# Design review: a minibinder against ribonuclease VapC

A leucine on a surface loop of ribonuclease VapC marks the site, where two helices of a 92-residue minibinder meet the target. A proline and a valine extend this nonpolar patch, and an aspartate and several arginines border it.

Target sequence: MRSFLVTDTTALFASLDRSDQDHAACAALLGSGRGVLIPPTVLTETVQLAHRRGLRTAAGALLGLVLAGEIEVAQIDHEDWARIREPVNRYSDLPLDAVAASVVALAERLGEEEIVTLARRHFAVIRPLHTRTFHLVP

Starting binder: PTQAQLDLQDIEFLANAAEAIIEWTAEAEEEGSPKAPTYLAHVRQYLAEIAELIERVEAGFARDGASERDRRLLEEHKRRYEAYKRFAEERN

Structure prediction before any mutation:
Amino acid sequence: MRSFLVTDTTALFASLDRSDQDHAACAALLGSGRGVLIPPTVLTETVQLAHRRGLRTAAGALLGLVLAGEIEVAQIDHEDWARIREPVNRYSDLPLDAVAASVVALAERLGEEEIVTLARRHFAVIRPLHTRTFHLVP
Amino acid sequence: PTQAQLDLQDIEFLANAAEAIIEWTAEAEEEGSPKAPTYLAHVRQYLAEIAELIERVEAGFARDGASERDRRLLEEHKRRYEAYKRFAEERN
Repeated sequence: MRSFLVTDTTALFASLDRSDQDHAACAALLGSGRGVLIPPTVLTETVQLAHRRGLRTAAGALLGLVLAGEIEVAQIDHEDWARIREPVNRYSDLPLDAVAASVVALAERLGEEEIVTLARRHFAVIRPLHTRTFHLVP
Repeated sequence: PTQAQLDLQDIEFLANAAEAIIEWTAEAEEEGSPKAPTYLAHVRQYLAEIAELIERVEAGFARDGASERDRRLLEEHKRRYEAYKRFAEERN
């Protein structure tokens, strides 16, 4: 049986940035041999964050991991966008965005109860539809 | 699981959500952000929902009995609720 590490931008970026205080934990988890799965929103956000932080080679390294099959980019289909819209509208006056909502939608569709994230607050606010709460790691 | 046990899980979710928004509220206050009152309004809404669920769990415990584990969990939820309620009341 195979489960996926559904991963958000914060944990993915920390795994790529050796200077991050959470680098070791995120790199170990994402390198554990379990499949790493991200929505395309996370891929884009991570690339943009790496650019803003001056991590000159991180975007290329990340895309290399995708091409090598080390990170799988899951498709976000029409029904996922409907699910994403709900918390975006409900929490429009909180610091939540479509990227966090897309991670939730992906996890729900796949039946995954675990999210790999350092942004615990974002995932505390969005109630999952498939379980009572997410298990947030590391 | 019993209805009371499901309600205890719902309280845990709402308490975790309230805590996250409390942290955002405090950060907004430190930064002088005009968003802090909006965030605080969300906290108060969660507190009202938690209070209703606590009453419902207590009624279910009185009617059906409860394990010692479930009673301890409710007491932990009440402690969290009271702490978050104090946070909000200090800002009235």

All structures and binding effects described here are computed, and none has been measured at the bench.

At the start, Ile21 and Trp24 on the binder's first helix cover target Leu94 and Val125, while acidic side chains pair with target Arg121, Arg127 and Arg132. The second helix lies along the target loop from Asp93 to Pro95. Each round modifies the current lead, and every residue mentioned with a number of 90 or above is the target's.

## Round 1: F13R and H42Q

Binder Phe13, on the first helix, rests against target Ala124, Ile126 and Arg127. His42, on the second, hydrogen-bonds to Asp93 and touches Leu94. Replacing both leaves predicted binding about level, and the starting design stays. Arg13 keeps only Arg127, a like charge, and Gln42 just grazes Leu94. The contacts do not explain why these losses cost so little.

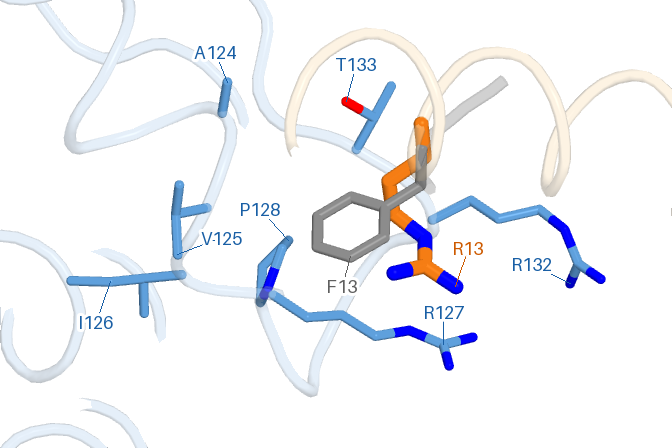
F13R, with the old side chain in gray, the new one in orange, and target residues including Ala124, Ile126 and Arg127 in blue. These views use one predicted model apiece and draw its polar contacts as dashes; the text follows the consensus of the predictions, so the two can differ.

## Round 2: Y39L

Binder Tyr39, on the second helix, lies against target Leu94 and Pro95. With leucine here, the design underperforms in silico. Leu39 only brushes Asp93 and Leu94, suggesting that it is too short to cover the loop.

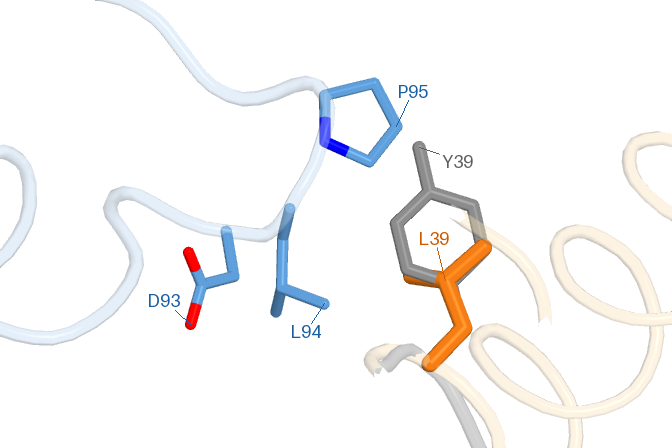
Y39L beside target Asp93, Leu94 and Pro95.

## Round 3: Y39H

Histidine replaces the same tyrosine over target Leu94 and Pro95. The substitution is predicted to diminish binding. His39 gains hydrogen bonds to Asp93 but loses Pro95, and binder Trp24 loses Leu96 and Val125. The new polar contacts apparently cannot make up for the lost nonpolar ones.

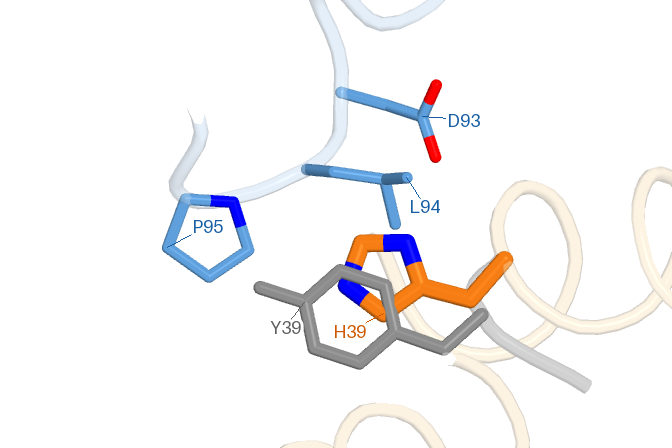
Y39H beside target Asp93, Leu94 and Pro95.

## Round 4: L14K

Binder Leu14, on the first helix, has no stable contact with the target. The lysine variant is more likely to bind, by the model, and becomes the current lead. Lys14 sits near the like charge of Arg127, while binder Glu12 takes over from Asp10 in a salt bridge with Arg132. These contacts give no clear reason for the gain.

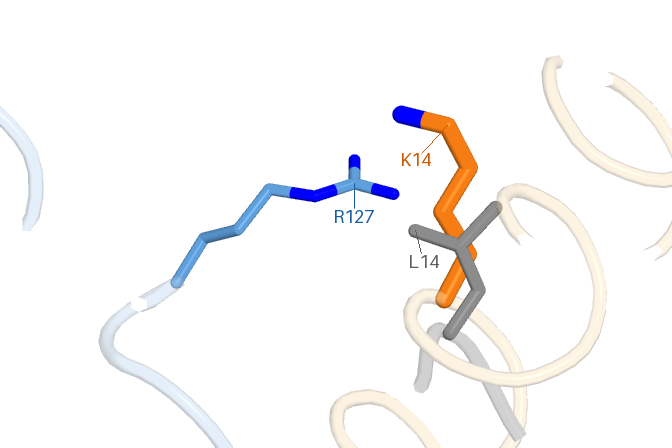
L14K near target Arg127.

## Round 5: Y39L

With Lys14 in place, leucine again replaces binder Tyr39, which still touches target Leu94 and Pro95. The variant underperforms the current lead in silico. Leu39 reaches Leu94 but not Pro95, which again points to incomplete cover of the loop.

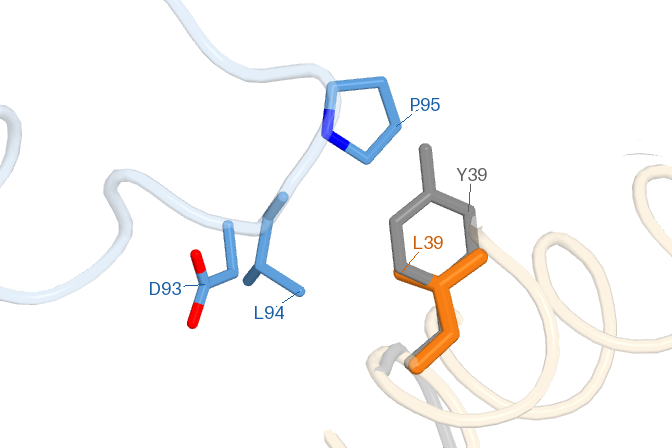
Y39L with target Asp93, Leu94 and Pro95.

## Round 6: Q9E and H42Y

Binder Gln9, on the first helix, leans on target Arg132, while His42 contacts Asp93 and Leu94. Together the substitutions are predicted to boost binding, and both join Lys14 in the current lead. Glu9 forms a salt bridge with Arg132 in place of Glu12. Tyr42 hydrogen-bonds to the backbone of Arg90 and Asp93 and nestles against Tyr91 and Leu94. Charge pairing and the larger ring could each help, but their shares cannot be separated.

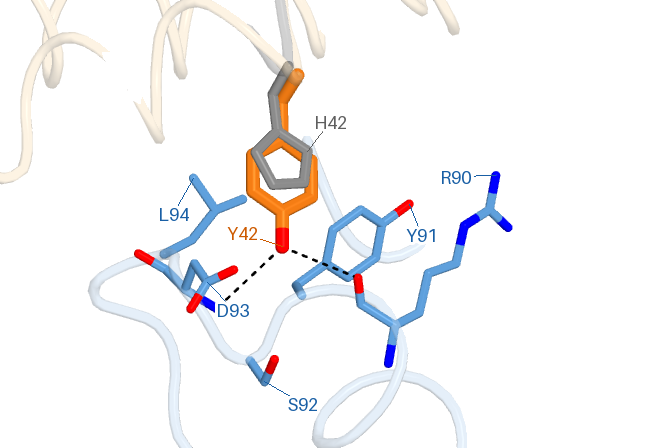
H42Y beside the target stretch from Arg90 to Leu94.

## Round 7: F13I and Y42K

Binder Phe13 touches target Ala124, Ile126 and Arg127, and Tyr42 spans Arg90, Tyr91, Asp93 and Leu94. By the model, exchanging both rings makes the design less likely to bind. Ile13 shifts toward Arg132 and Thr133. Lys42 forms a salt bridge with Asp93 but gives up Tyr91 and the backbone hydrogen bonds. Either substitution could be responsible.

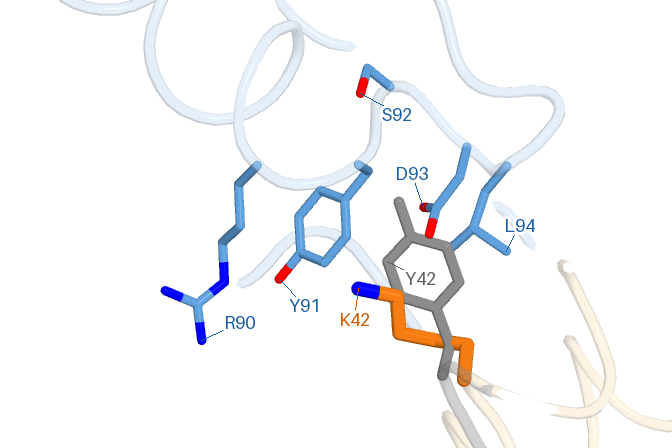
Y42K beside target residues Arg90 to Leu94.

## Round 8: Y39H

Binder Tyr39 now touches target Asp93 as well as Leu94 and Pro95. Histidine in its place is again predicted to diminish binding. His39 hydrogen-bonds to the Asp93 backbone and keeps Leu94, but it misses Pro95, a likely cause of the drop.

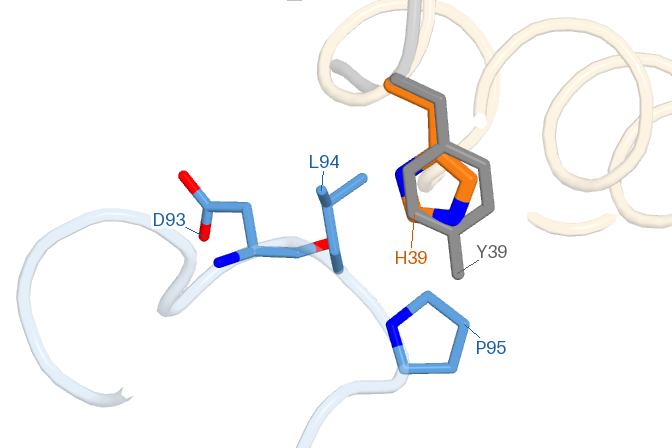
Y39H with target Asp93, Leu94 and Pro95.

## Round 9: Y42R

Arginine replaces binder Tyr42, which bonds to the backbone of target Arg90 and Asp93. The variant matches the current lead in silico, and tyrosine stays. Arg42 retains the Arg90 bond, touches Tyr91 and Leu94, and forms a salt bridge with Asp93. Its long side chain and flat tip seem to do much of the ring's work.

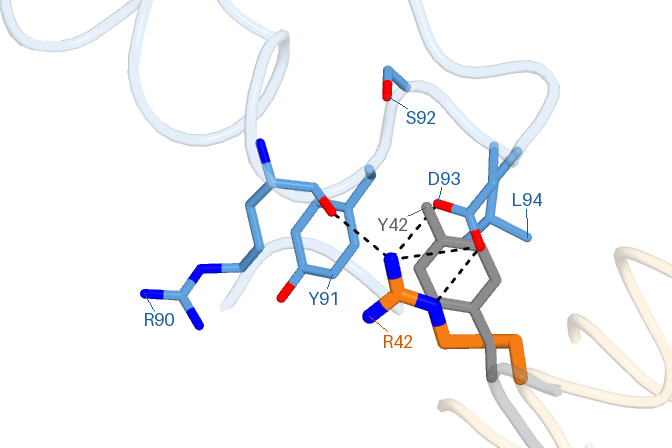
Y42R beside target residues Arg90 to Leu94.

## Round 10: F13E

Glutamate replaces binder Phe13 against target Ala124, Ile126 and Arg127. This design is less likely to bind, by the model. Glu13 forms salt bridges with Arg127 and Arg132 but leaves Ala124 and Ile126. Such surface ion pairs may not repay the cost of stripping water from a carboxylate.

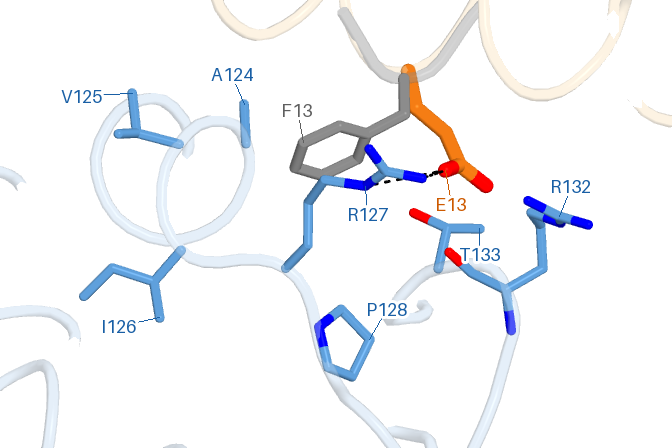
F13E among target residues including Ala124, Arg127 and Arg132.

## Round 11: N16Y

Binder Asn16, on the first helix, only skims target Ala124. Tyrosine here underperforms in silico. The ring makes no firmer contact, while binder Glu9 loses its Arg132 salt bridge and Ile21 loses Val125, so the harm may be indirect.

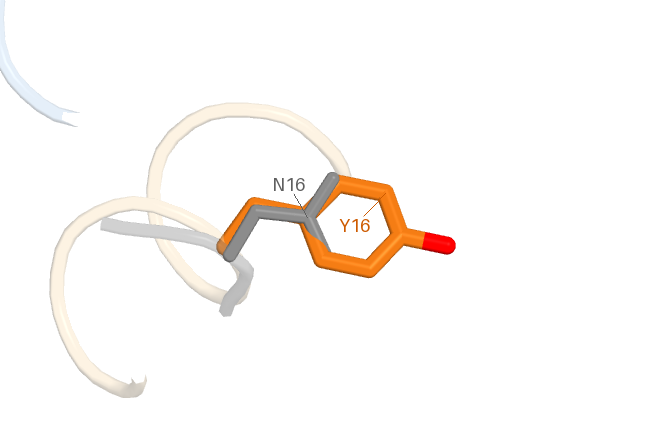
N16Y, with no target residue close enough to be drawn.

## Round 12: F13L

Leucine takes the place of binder Phe13 on target Ala124, Ile126 and Arg127. Predicted binding holds about steady, and phenylalanine is retained. Leu13 touches Arg127, Arg132 and Thr133, so a nonpolar side chain can apparently serve here without a ring.

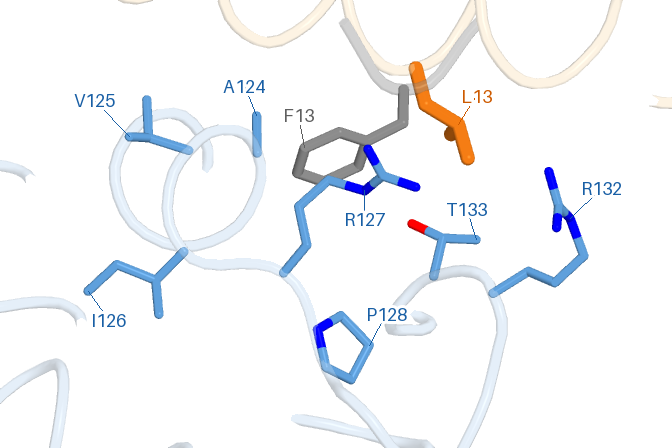
F13L among target residues including Arg127, Arg132 and Thr133.

## Round 13: P1M

Pro1, in the loop that begins the binder, makes no lasting target contact. The model finds methionine about as likely to bind, and the current lead stands. Met1 also stays clear of the target, which probably explains the result.

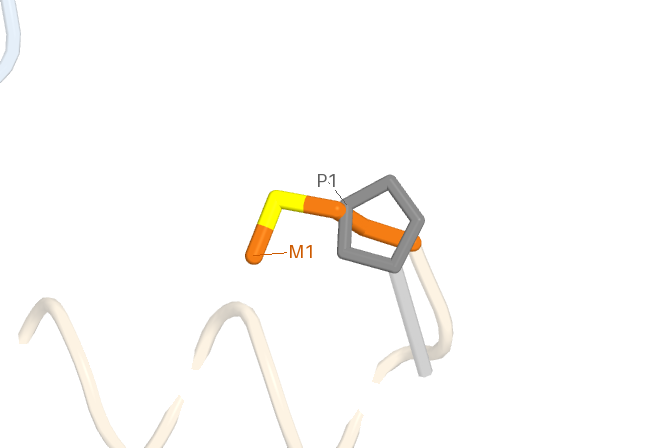
P1M, with no target residue near enough to show.

## Round 14: T38Y

Binder Thr38, on the second helix, touches target Asp93. Tyrosine performs about equally in silico and is not carried forward. Tyr38 meets the same aspartate, and its extra bulk seems to find no further partner.

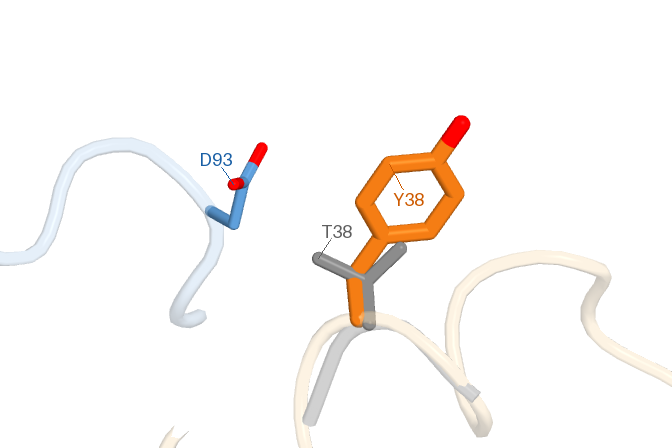
T38Y next to target Asp93.

## Round 15: E9D

Binder Glu9 forms a salt bridge with target Arg132. Shortening it to aspartate is predicted to make little difference, so glutamate remains. Asp9 keeps the bridge, suggesting that either length can reach.

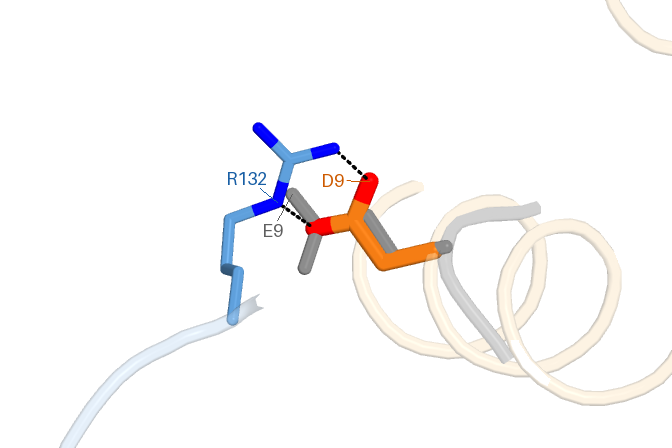
E9D next to target Arg132.

## Round 16: I21F

Binder Ile21 sits on target Leu94 and Val125. Phenylalanine here is predicted to diminish binding sharply. Phe21 keeps both contacts and adds Tyr91, but binder Tyr42 loses its hold on Asp93. The larger side chain probably crowds the center of the interface and disturbs the fit of the second helix.

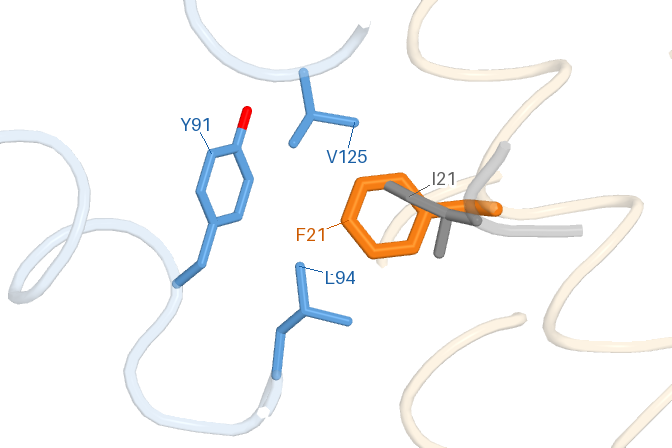
I21F among target Tyr91, Leu94 and Val125.

## Round 17: F13Y

This substitution adds a hydroxyl to binder Phe13, which rests on target Ala124, Ile126 and Arg127. The variant outperforms the current lead in silico and replaces it. Tyr13 stays against Arg127 and hydrogen-bonds to Tyr91 and the Val125 backbone. These bonds likely anchor the ring. Binder Glu12 also regains its salt bridge with Arg132, and Lys14 no longer sits near Arg127.

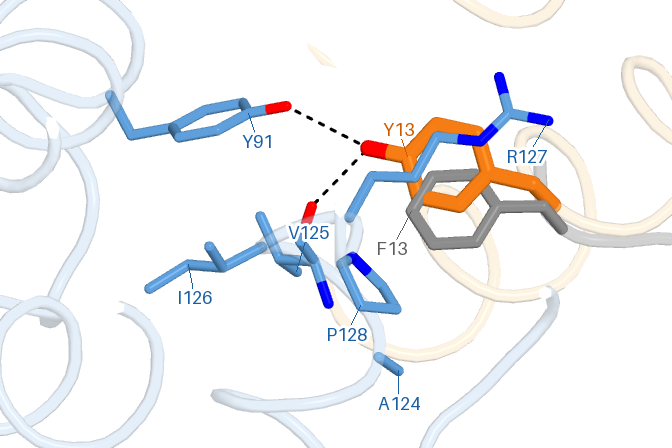
F13Y among target residues including Tyr91, Val125 and Arg127.

## Q9E, F13Y, L14K and H42Y together

The best design overall carries these four substitutions. By the model, it is far more likely to bind than the starting design, and its interface is predicted with confidence.

Final binder: PTQAQLDLEDIEYKANAAEAIIEWTAEAEEEGSPKAPTYLAYVRQYLAEIAELIERVEAGFARDGASERDRRLLEEHKRRYEAYKRFAEERN

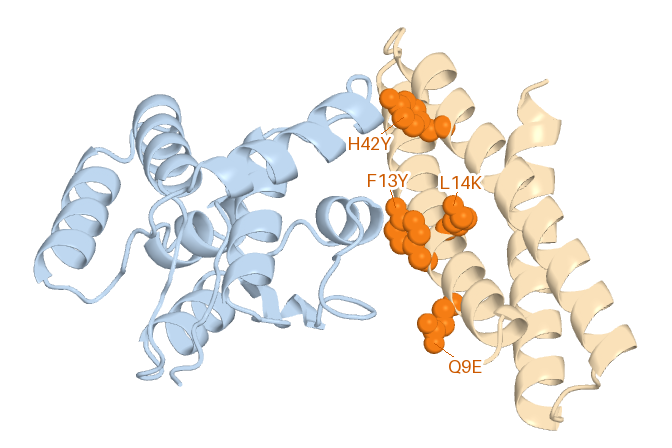
The final complex, with the target in pale blue, the binder in pale orange, and side chains that differ from the start as orange spheres.

## What VapC wants from a binder

The predictions favor a closely fitted nonpolar center, with binder Ile21, Trp24 and Tyr39 covering target Leu94, Pro95 and Val125. Isoleucine is much preferred to phenylalanine at 21. Position 39 appears to need a ring that reaches Pro95, since leucine and histidine fall short each time.

Beside this center, the model favors side chains that combine surface contact with hydrogen bonds to the target backbone. Tyrosine does best at binder position 13, and tyrosine or arginine serves at 42.

At the rim, binder acids meet target arginines: Asp10 pairs with Arg127, Glu23 and Glu27 with Arg121, and an acid at 9 or 12 with Arg132. Of these, only position 9 is varied, so the others, like Trp24, are supported by modelled contacts alone.

The predictions argue against added bulk at binder positions 16 and 21, and against trading ring contacts for salt bridges at 13 or for hydrogen bonds at 39.